Q: The target is the plasmid stabilization system protein ParE, from Gammaproteobacteria.

Target sequence: MHGKHSIKFVPRLKMTKQILFTPSAEKDLILAKNFYAKVDPMLGEYCADSLMLDIERLRFFAGVHAKVFGQYRMIARTFPFSIYYQLPNENDILIVAVLDSRINPKTMAQRLG

Starting minibinder: MSELLVEFLKKLAEAAAESPEDADEIFKKLKEIVNKKGLRPAFEEFMKVAKKYGKDPMDLLHGMFDLIPELLEEMQ

In silico complex, binder last:
């Protein structure tokens, strides 16, 4: 009896890293959205959506960016923010901060260092 | 009205307009709305005009996002 054809096609694993947020990074995103919402709620939503689109690009580009204070830094495409992240393991991308690109070095060191 | 706010409204009007003459009319309208009602209603008018001309208001804002933080900080 040939019961040895048990080699099966394994579905191709999707090589998609999981994107996680620290509580501080979640607060940063809310603050960014609310800042631009002062002009109009739709601009606030557009800012939040744009930053999330930038963050989603990390599924393809995580690890290619330069480091600042031991954190990878990706510059947002549309709004003037820098997105700071870590790669704690091969499966996860941890967003640790989303900061205005104009912040002074001392504030940046306090948040990232 | 501050120079930053005037510059912002002018850029909105120029972005939404079909011609320089149209831009002048839109700009005057936006200034009037800011003076009477505030920035948010003026921004809503910009979006209405842009959509009337078949334009995406958010696409028209590209290049202005650096100005907005300075404007909002000045208004504080």
């Amino acid at each position: 009896m040939h019961g040895k054809h048990s080699i099966k096609f394994v579905p191709r694993l999707k090589m998609t890293k999981q994107i996680l947020f620290t509580p501080s990074a979640e607060k940063d995103l809310i603050l960014a959205k609310n800042f631009y919402a002062k002009v109009d709620p739709m601009l606030g939503e557009y800012c939040a959506d744009s930053l999330m689109l930038d963050i989603e690009r990390l599924r393809f580009f995580a690890g290619v960016h330069a480091k600042v204070f031991g954190q990878y830094r990706m510059i947002a495409r549309t709004f003037p923010f820098s997105i700071y992240y870590q790669l704690p393991n091969e499966n996860d991308i941890l967003i640790v901060a989303v900061l205005d690109s104009r912040i002074n070095p001392k504030t940046m060191a306090q948040r990232l260092g | 009205m501050s120079e930053l706010l005037v510059e912002f409204l002018k850029k909105l009007a120029e972005a939404a307009a079909e011609s320089p003459e149209d831009a002048d009319e839109i700009f005057k309208k936006l200034k009037e709305i800011v003076n009477k009602k505030g920035l948010r209603p003026a921004f809503e008018e910009f979006m209405k005009v842009a959509k009337k001309y078949g334009k995406d208001p958010m696409d028209l804002l590209h290049g202005m996002f650096d100005l907005i933080p300075e404007l909002l900080e000045e208004m504080q």

A: Every structure and effect described here comes from computation, not measurement.

Q: The first step is F65→L/P69→A in the binder. F65 rests against the target's L43, Y46, T78 and F79, and P69 against F35 and Y36. Is predicted binding enhanced?

A: Yes, enhanced, and this becomes the running best. L65 keeps only the target's T78 and F79, and A69 only F35. The binder shifts, bringing its N-terminus to the target's V39, D40 and M42, while its R40 and F43 lose contact. The smaller side chains may let helix 5 settle differently.

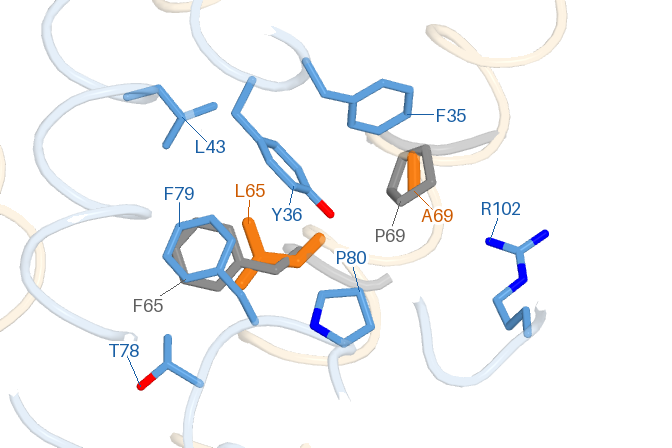
F65→L/P69→A near the target's F35, Y36, T78 and F79, with old side chains gray, new ones orange and target residues blue. Dashes in these pictures mark polar contacts in a single prediction; the description keeps to bonds found in a majority of the models.

Q: Next is H62→K/L65→F. H62, in a loop, hydrogen-bonds to the backbone of the target's R77 and touches T78, while L65 meets T78 and F79. Is modelled binding worse or better?

A: Worse, so both are dropped. F65 regains the target's L43 and Y46, but K62 lies against R77 and T78 without the hydrogen bond. Losing that bond and placing a positive charge beside arginine may outweigh the added packing.

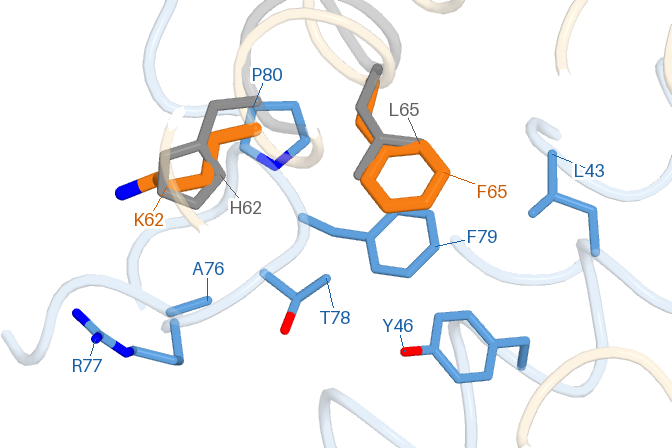
H62→K/L65→F beside the target's L43, Y46, R77, T78 and F79.

Q: In E7→K/E73→D, E7 has no lasting target contact. E73 touches the target's F35 and forms a salt bridge with R102, but sits near the negative D100. Should I expect binding to stay intact or change?

A: Expect a change for the better, and both carry forward. The shorter D73 keeps the bridge without approaching the target's D100, plausibly easing repulsion. K7 makes no steady contact, though it could act indirectly. The binder shifts again, trading its N-terminal contacts for those of its R40 and F43.

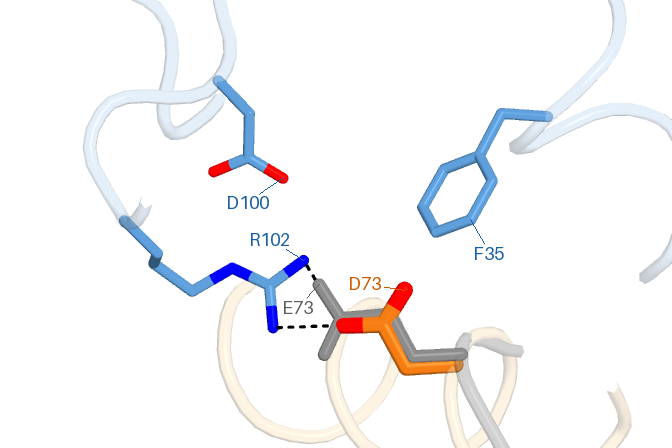
E73→D with the target's F35, D100 and R102.

Q: Consider E44→R/L65→P. E44, on helix 3, sits near the target's like-charged D40, and L65 touches T78 and F79. Does the prediction show enhanced binding?

A: Yes, and this is the new running best. R44 forms a salt bridge with the target's D40, likely turning repulsion into attraction. P65, which suits a helix's first turn, keeps T78 and F79 and adds a backbone hydrogen bond to Y36, although the binder's H62 loses its contacts. Either substitution could be responsible.

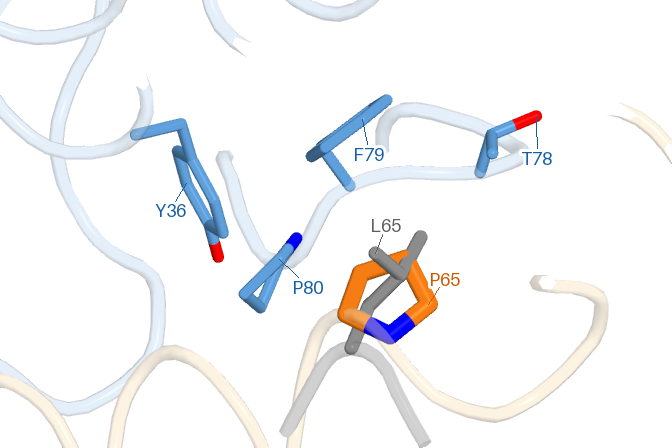
L65→P among the target's Y36, T78, F79 and P80.

Q: With I68→L/Q76→D, I68 starts against the target's Y36 and L43, and the terminal Q76 grazes F35 and K38. Is predicted binding worse or better?

A: Much worse, so neither stays. D76 pairs with the target's K38, and the binder's R40 bonds to the target's V39 backbone. But L68 swaps L43 for V39, and P65 loses its bond to Y36. Leucine's different branching may unsettle the helix.

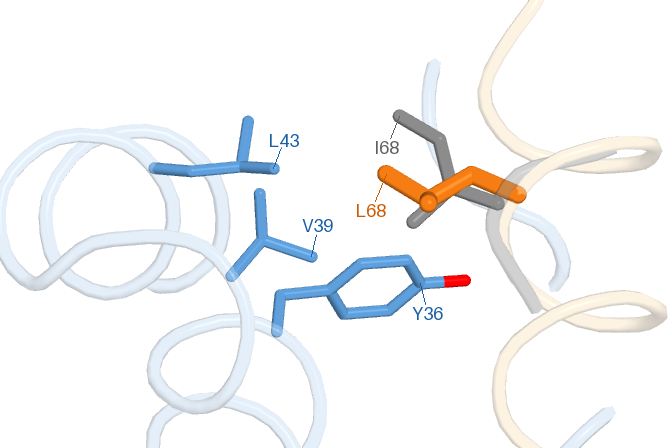
I68→L against the target's Y36, V39 and L43.

Q: What about R40→L/L61→F? R40 hydrogen-bonds to the backbone of the target's A37 and lies against P41, while L61 brushes L43. Should I expect binding to hold or change?

A: Expect it to change greatly for the worse. No reliable bound arrangement emerges, and the pair is discarded. Leucine's side chain cannot make arginine's hydrogen bond, and F61 may crowd the interface.

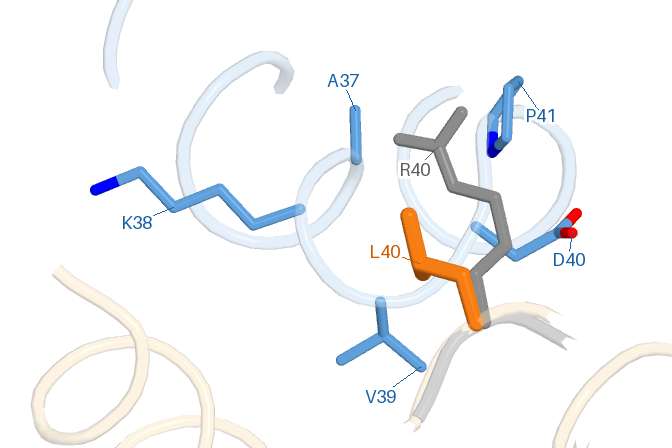
R40→L, overlaid on the earlier design's pose, near the target's A37 and P41.

Q: Then comes E70→R/L72→V. E70 only skims the target's R102, whereas L72 nestles among F35, Y36, K38 and V39. Is modelled binding enhanced?

A: No, sharply diminished, and the running best stands. V72 reaches only the target's F35 and K38, and P65 loses its hydrogen bond, despite small packing gains by the binder's L39 and A69. Valine is probably too short here, and R70 puts a like charge near the target's R102.

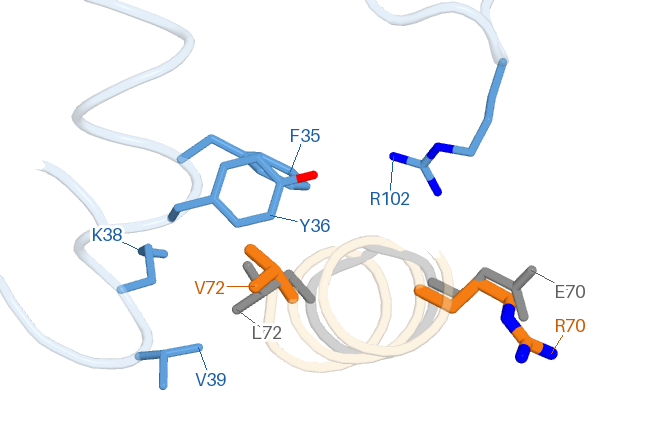
E70→R/L72→V with the target's F35, Y36, K38, V39 and R102.

Q: For P65→W/A69→Y, P65 has its backbone bond to the target's Y36 and touches T78 and F79, while A69 meets F35. Is the binding prediction worse or better?

A: Worse, so both are left behind. W65 keeps those contacts and adds the target's L43 and Y46. Y69 spreads to Y36, P80 and F81 and hydrogen-bonds to D100. However, the binder's D73 loses its salt bridge and I68 leaves the target's L43, suggesting that the two rings displace useful contacts.

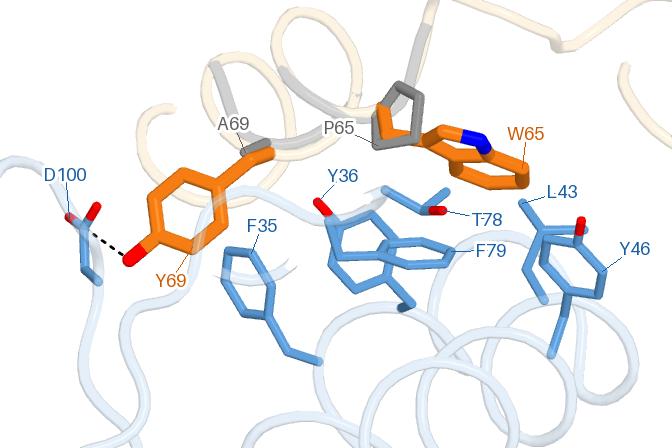
P65→W/A69→Y amid the target's F35, Y36, Y46, F79 and D100.

Q: P65→S/D66→M replaces the same proline and D66, which lightly touches the target's P80. Should I expect binding to stay intact or change?

A: Expect it to stay about the same, so the running best is retained. S65 keeps the bond to the target's Y36 and the contact with F79, and hydrogen-bonds to the T78 backbone. M66 lies along P80 and R102. These gains may merely offset losing proline's rigidity.

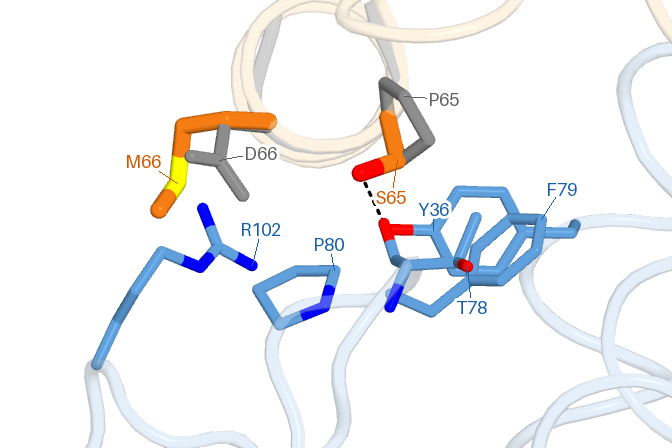
P65→S/D66→M near the target's Y36, T78, P80 and R102.

Q: In P65→V/Q76→E, the proline again starts at the target's Y36, T78 and F79, and Q76 grazes F35 and K38. Is predicted binding enhanced?

A: No, diminished, and neither is kept. V65 touches the target's F79 and P80 without bonding to Y36, and the binder's H62 picks up T78. E76 only brushes the target's K38. Valine's branching close to the backbone may fit this turn poorly.

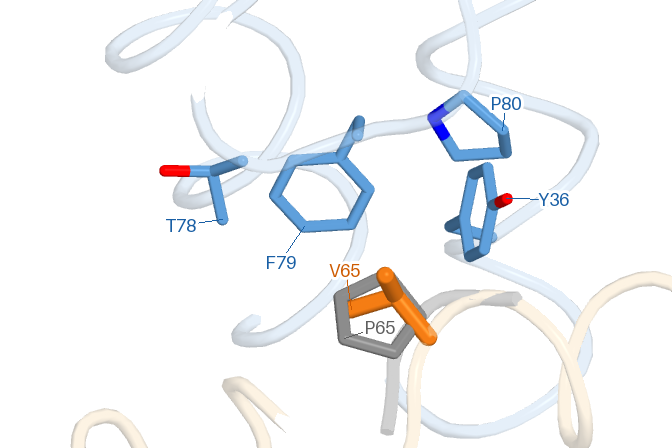
P65→V beside the target's Y36, T78, F79 and P80.

Q: Take D66→R/L72→R. D66 skims the target's P80, and L72 sits among F35, Y36, K38 and V39. Is modelled binding worse or better?

A: Far worse, with no dependable complex, so both go. R72 would bring charge into a largely hydrophobic patch beside the target's K38, and R66 could repel R102.

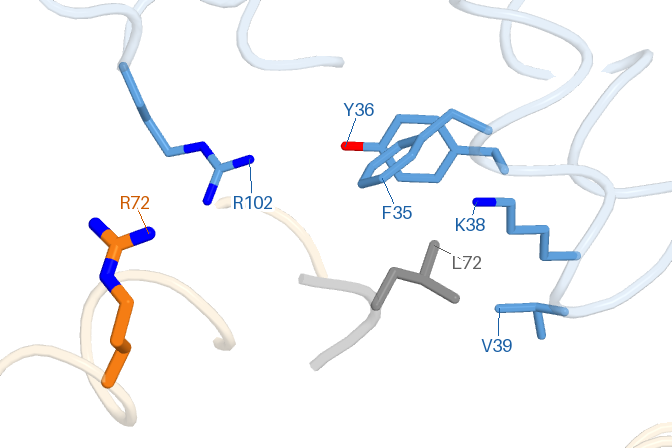
L72→R, overlaid on the earlier design's pose, near the target's F35, Y36, K38 and V39.

Q: In V34→A/P65→F, V34 on helix 2 has no steady target contact, and P65 meets the target's Y36, T78 and F79. Should I expect binding to hold or change?

A: Expect it to hold roughly level, and the running best stays. A34 remains off the interface. F65 gives up the bond to the target's Y36 but adds L43 and Y46, while the binder's H62 bonds to Y46 and its L39 touches the target's V39. The exchange seems even, so bulk at 65 is not necessarily harmful.

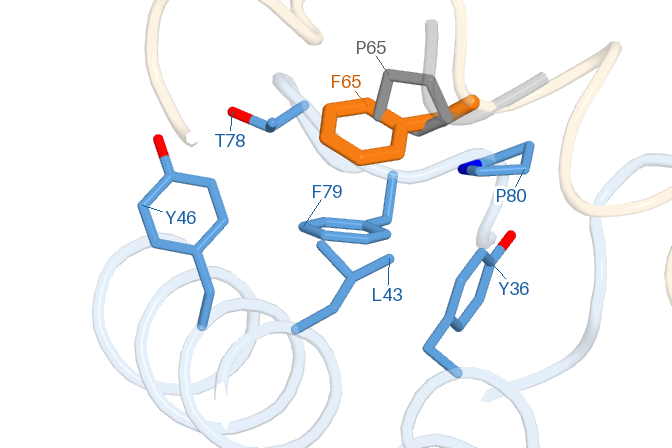
P65→F against the target's L43, Y46, T78 and F79.

Q: Now R40→I/D73→Y. R40 engages the target's A37 and P41, and D73 pairs with R102. Does the prediction show enhanced binding?

A: No, greatly diminished. The binder finds no convincing placement, and the pair is rejected. Removing a hydrogen bond and a salt bridge together probably costs too much.

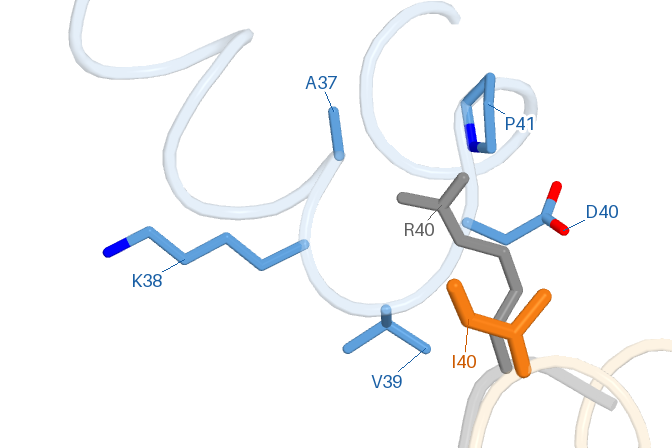
R40→I, overlaid on the earlier design's pose, near the target's A37 and P41.

Q: R40→I/P65→G alters that same arginine and the proline that meets the target's Y36, T78 and F79. Is predicted binding worse or better?

A: Much worse, again without a reliable complex, so neither is adopted. Glycine offers flexibility and no side chain for packing. Still, all three variants lacking the binder's R40 end this way, which points to the arginine without isolating it.

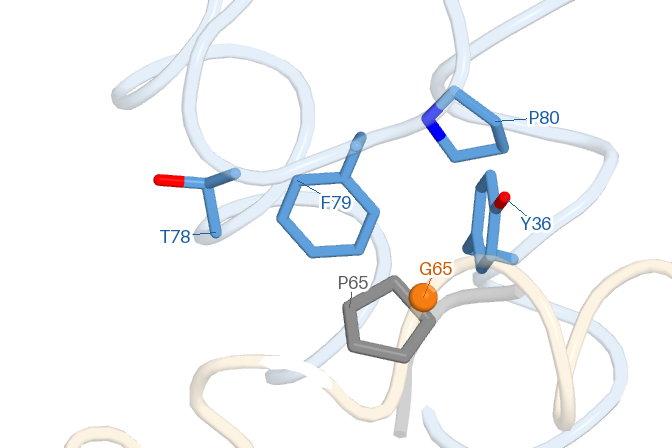
P65→G with the target's Y36, T78, F79 and P80.

Q: With M47→I/D66→G, M47 on helix 3 rests on the target's M42, and D66 brushes P80. Should I expect binding to stay intact or change?

A: Expect a large change for the worse, with no trustworthy arrangement, and both are dropped. Isoleucine may lack methionine's reach, and glycine may loosen helix 5, though these few contacts hardly explain so large a loss.

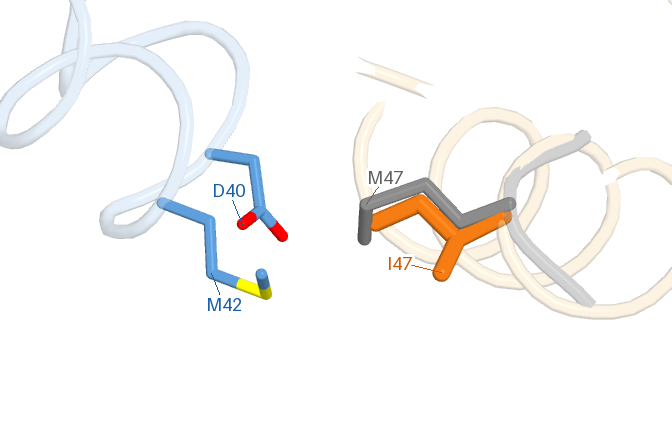
M47→I, overlaid on the earlier design's pose, near the target's D40 and M42.

Q: In A69→G/L72→P, A69 touches the target's F35, and L72 meets F35, Y36, K38 and V39. Is modelled binding enhanced?

A: No, severely diminished, so the running best remains. The binder sits differently, with G69 making no steady contact and P72 touching only the target's K38. Glycine and proline in mid-helix likely disrupt the surface that covers F35.

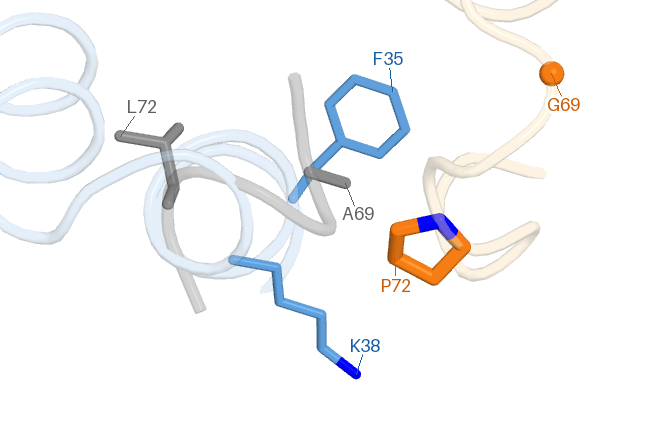
A69→G/L72→P near the target's F35 and K38, with the earlier binder overlaid on the variant's pose.

Q: For A69→I/D73→E, A69 lies against the target's F35, and D73 pairs with R102. Is predicted binding worse or better?

A: Far worse, with no credible complex, and neither is kept. Isoleucine may be too bulky beside the target's F35, and glutamate could restore the repulsion from D100. Earlier designs dock with E73, so it is unlikely to be the whole cause.

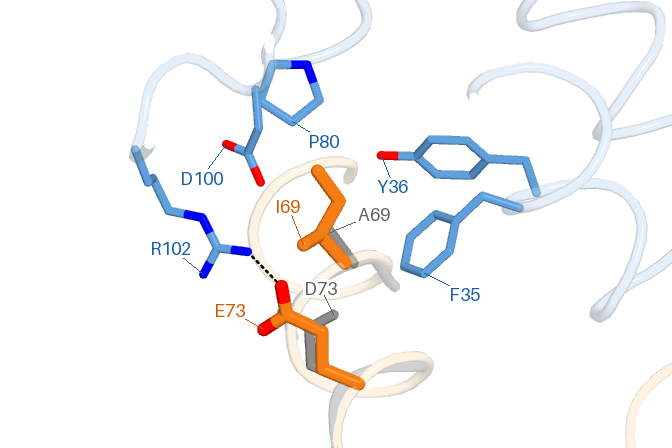
A69→I/D73→E with the target's F35, Y36, D100 and R102.

Q: Which design is best overall?

A: The one from the fourth step, carrying E7→K/E44→R/F65→P/P69→A/E73→D. Its interface is confidently modelled, and its predicted binding is far better than the starting design's.

Final sequence: MSELLVKFLKKLAEAAAESPEDADEIFKKLKEIVNKKGLRPAFREFMKVAKKYGKDPMDLLHGMPDLIAELLDEMQ

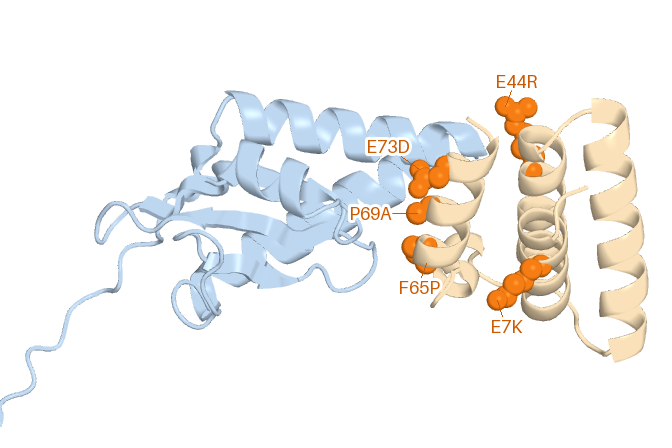
The whole final complex, with the target pale blue, the binder pale orange and side chains that differ from the start as orange spheres.

Q: What does this target want from a binder?

A: The predictions favor a hydrophobic core flanked by matched charges, though paired substitutions leave individual roles uncertain. On binder helix 5, they favor isoleucine at 68 against the target's Y36 and L43, a small alanine at 69 against F35, and leucine at 72 spanning F35, Y36, K38 and V39. Binder position 65, over the target's T78 and F79, is more tolerant: proline serves, and variants with serine or phenylalanine roughly match it.

The binder's F43, M47 and M58 supply further hydrophobic packing on the target's V39, M42, L43 and Y46. The favored polar contacts are binder R40 to the target's A37 backbone, binder R44 to the target's D40, and a short acid, binder D73, to the target's R102.

The predictions argue against replacing binder R40 with a hydrophobic residue, enlarging A69, shortening or charging L72, putting glycine or proline in the middle of helix 5, and facing the target's D40, D100 or R102 with like charges. Extra contacts alone do not ensure better predicted binding.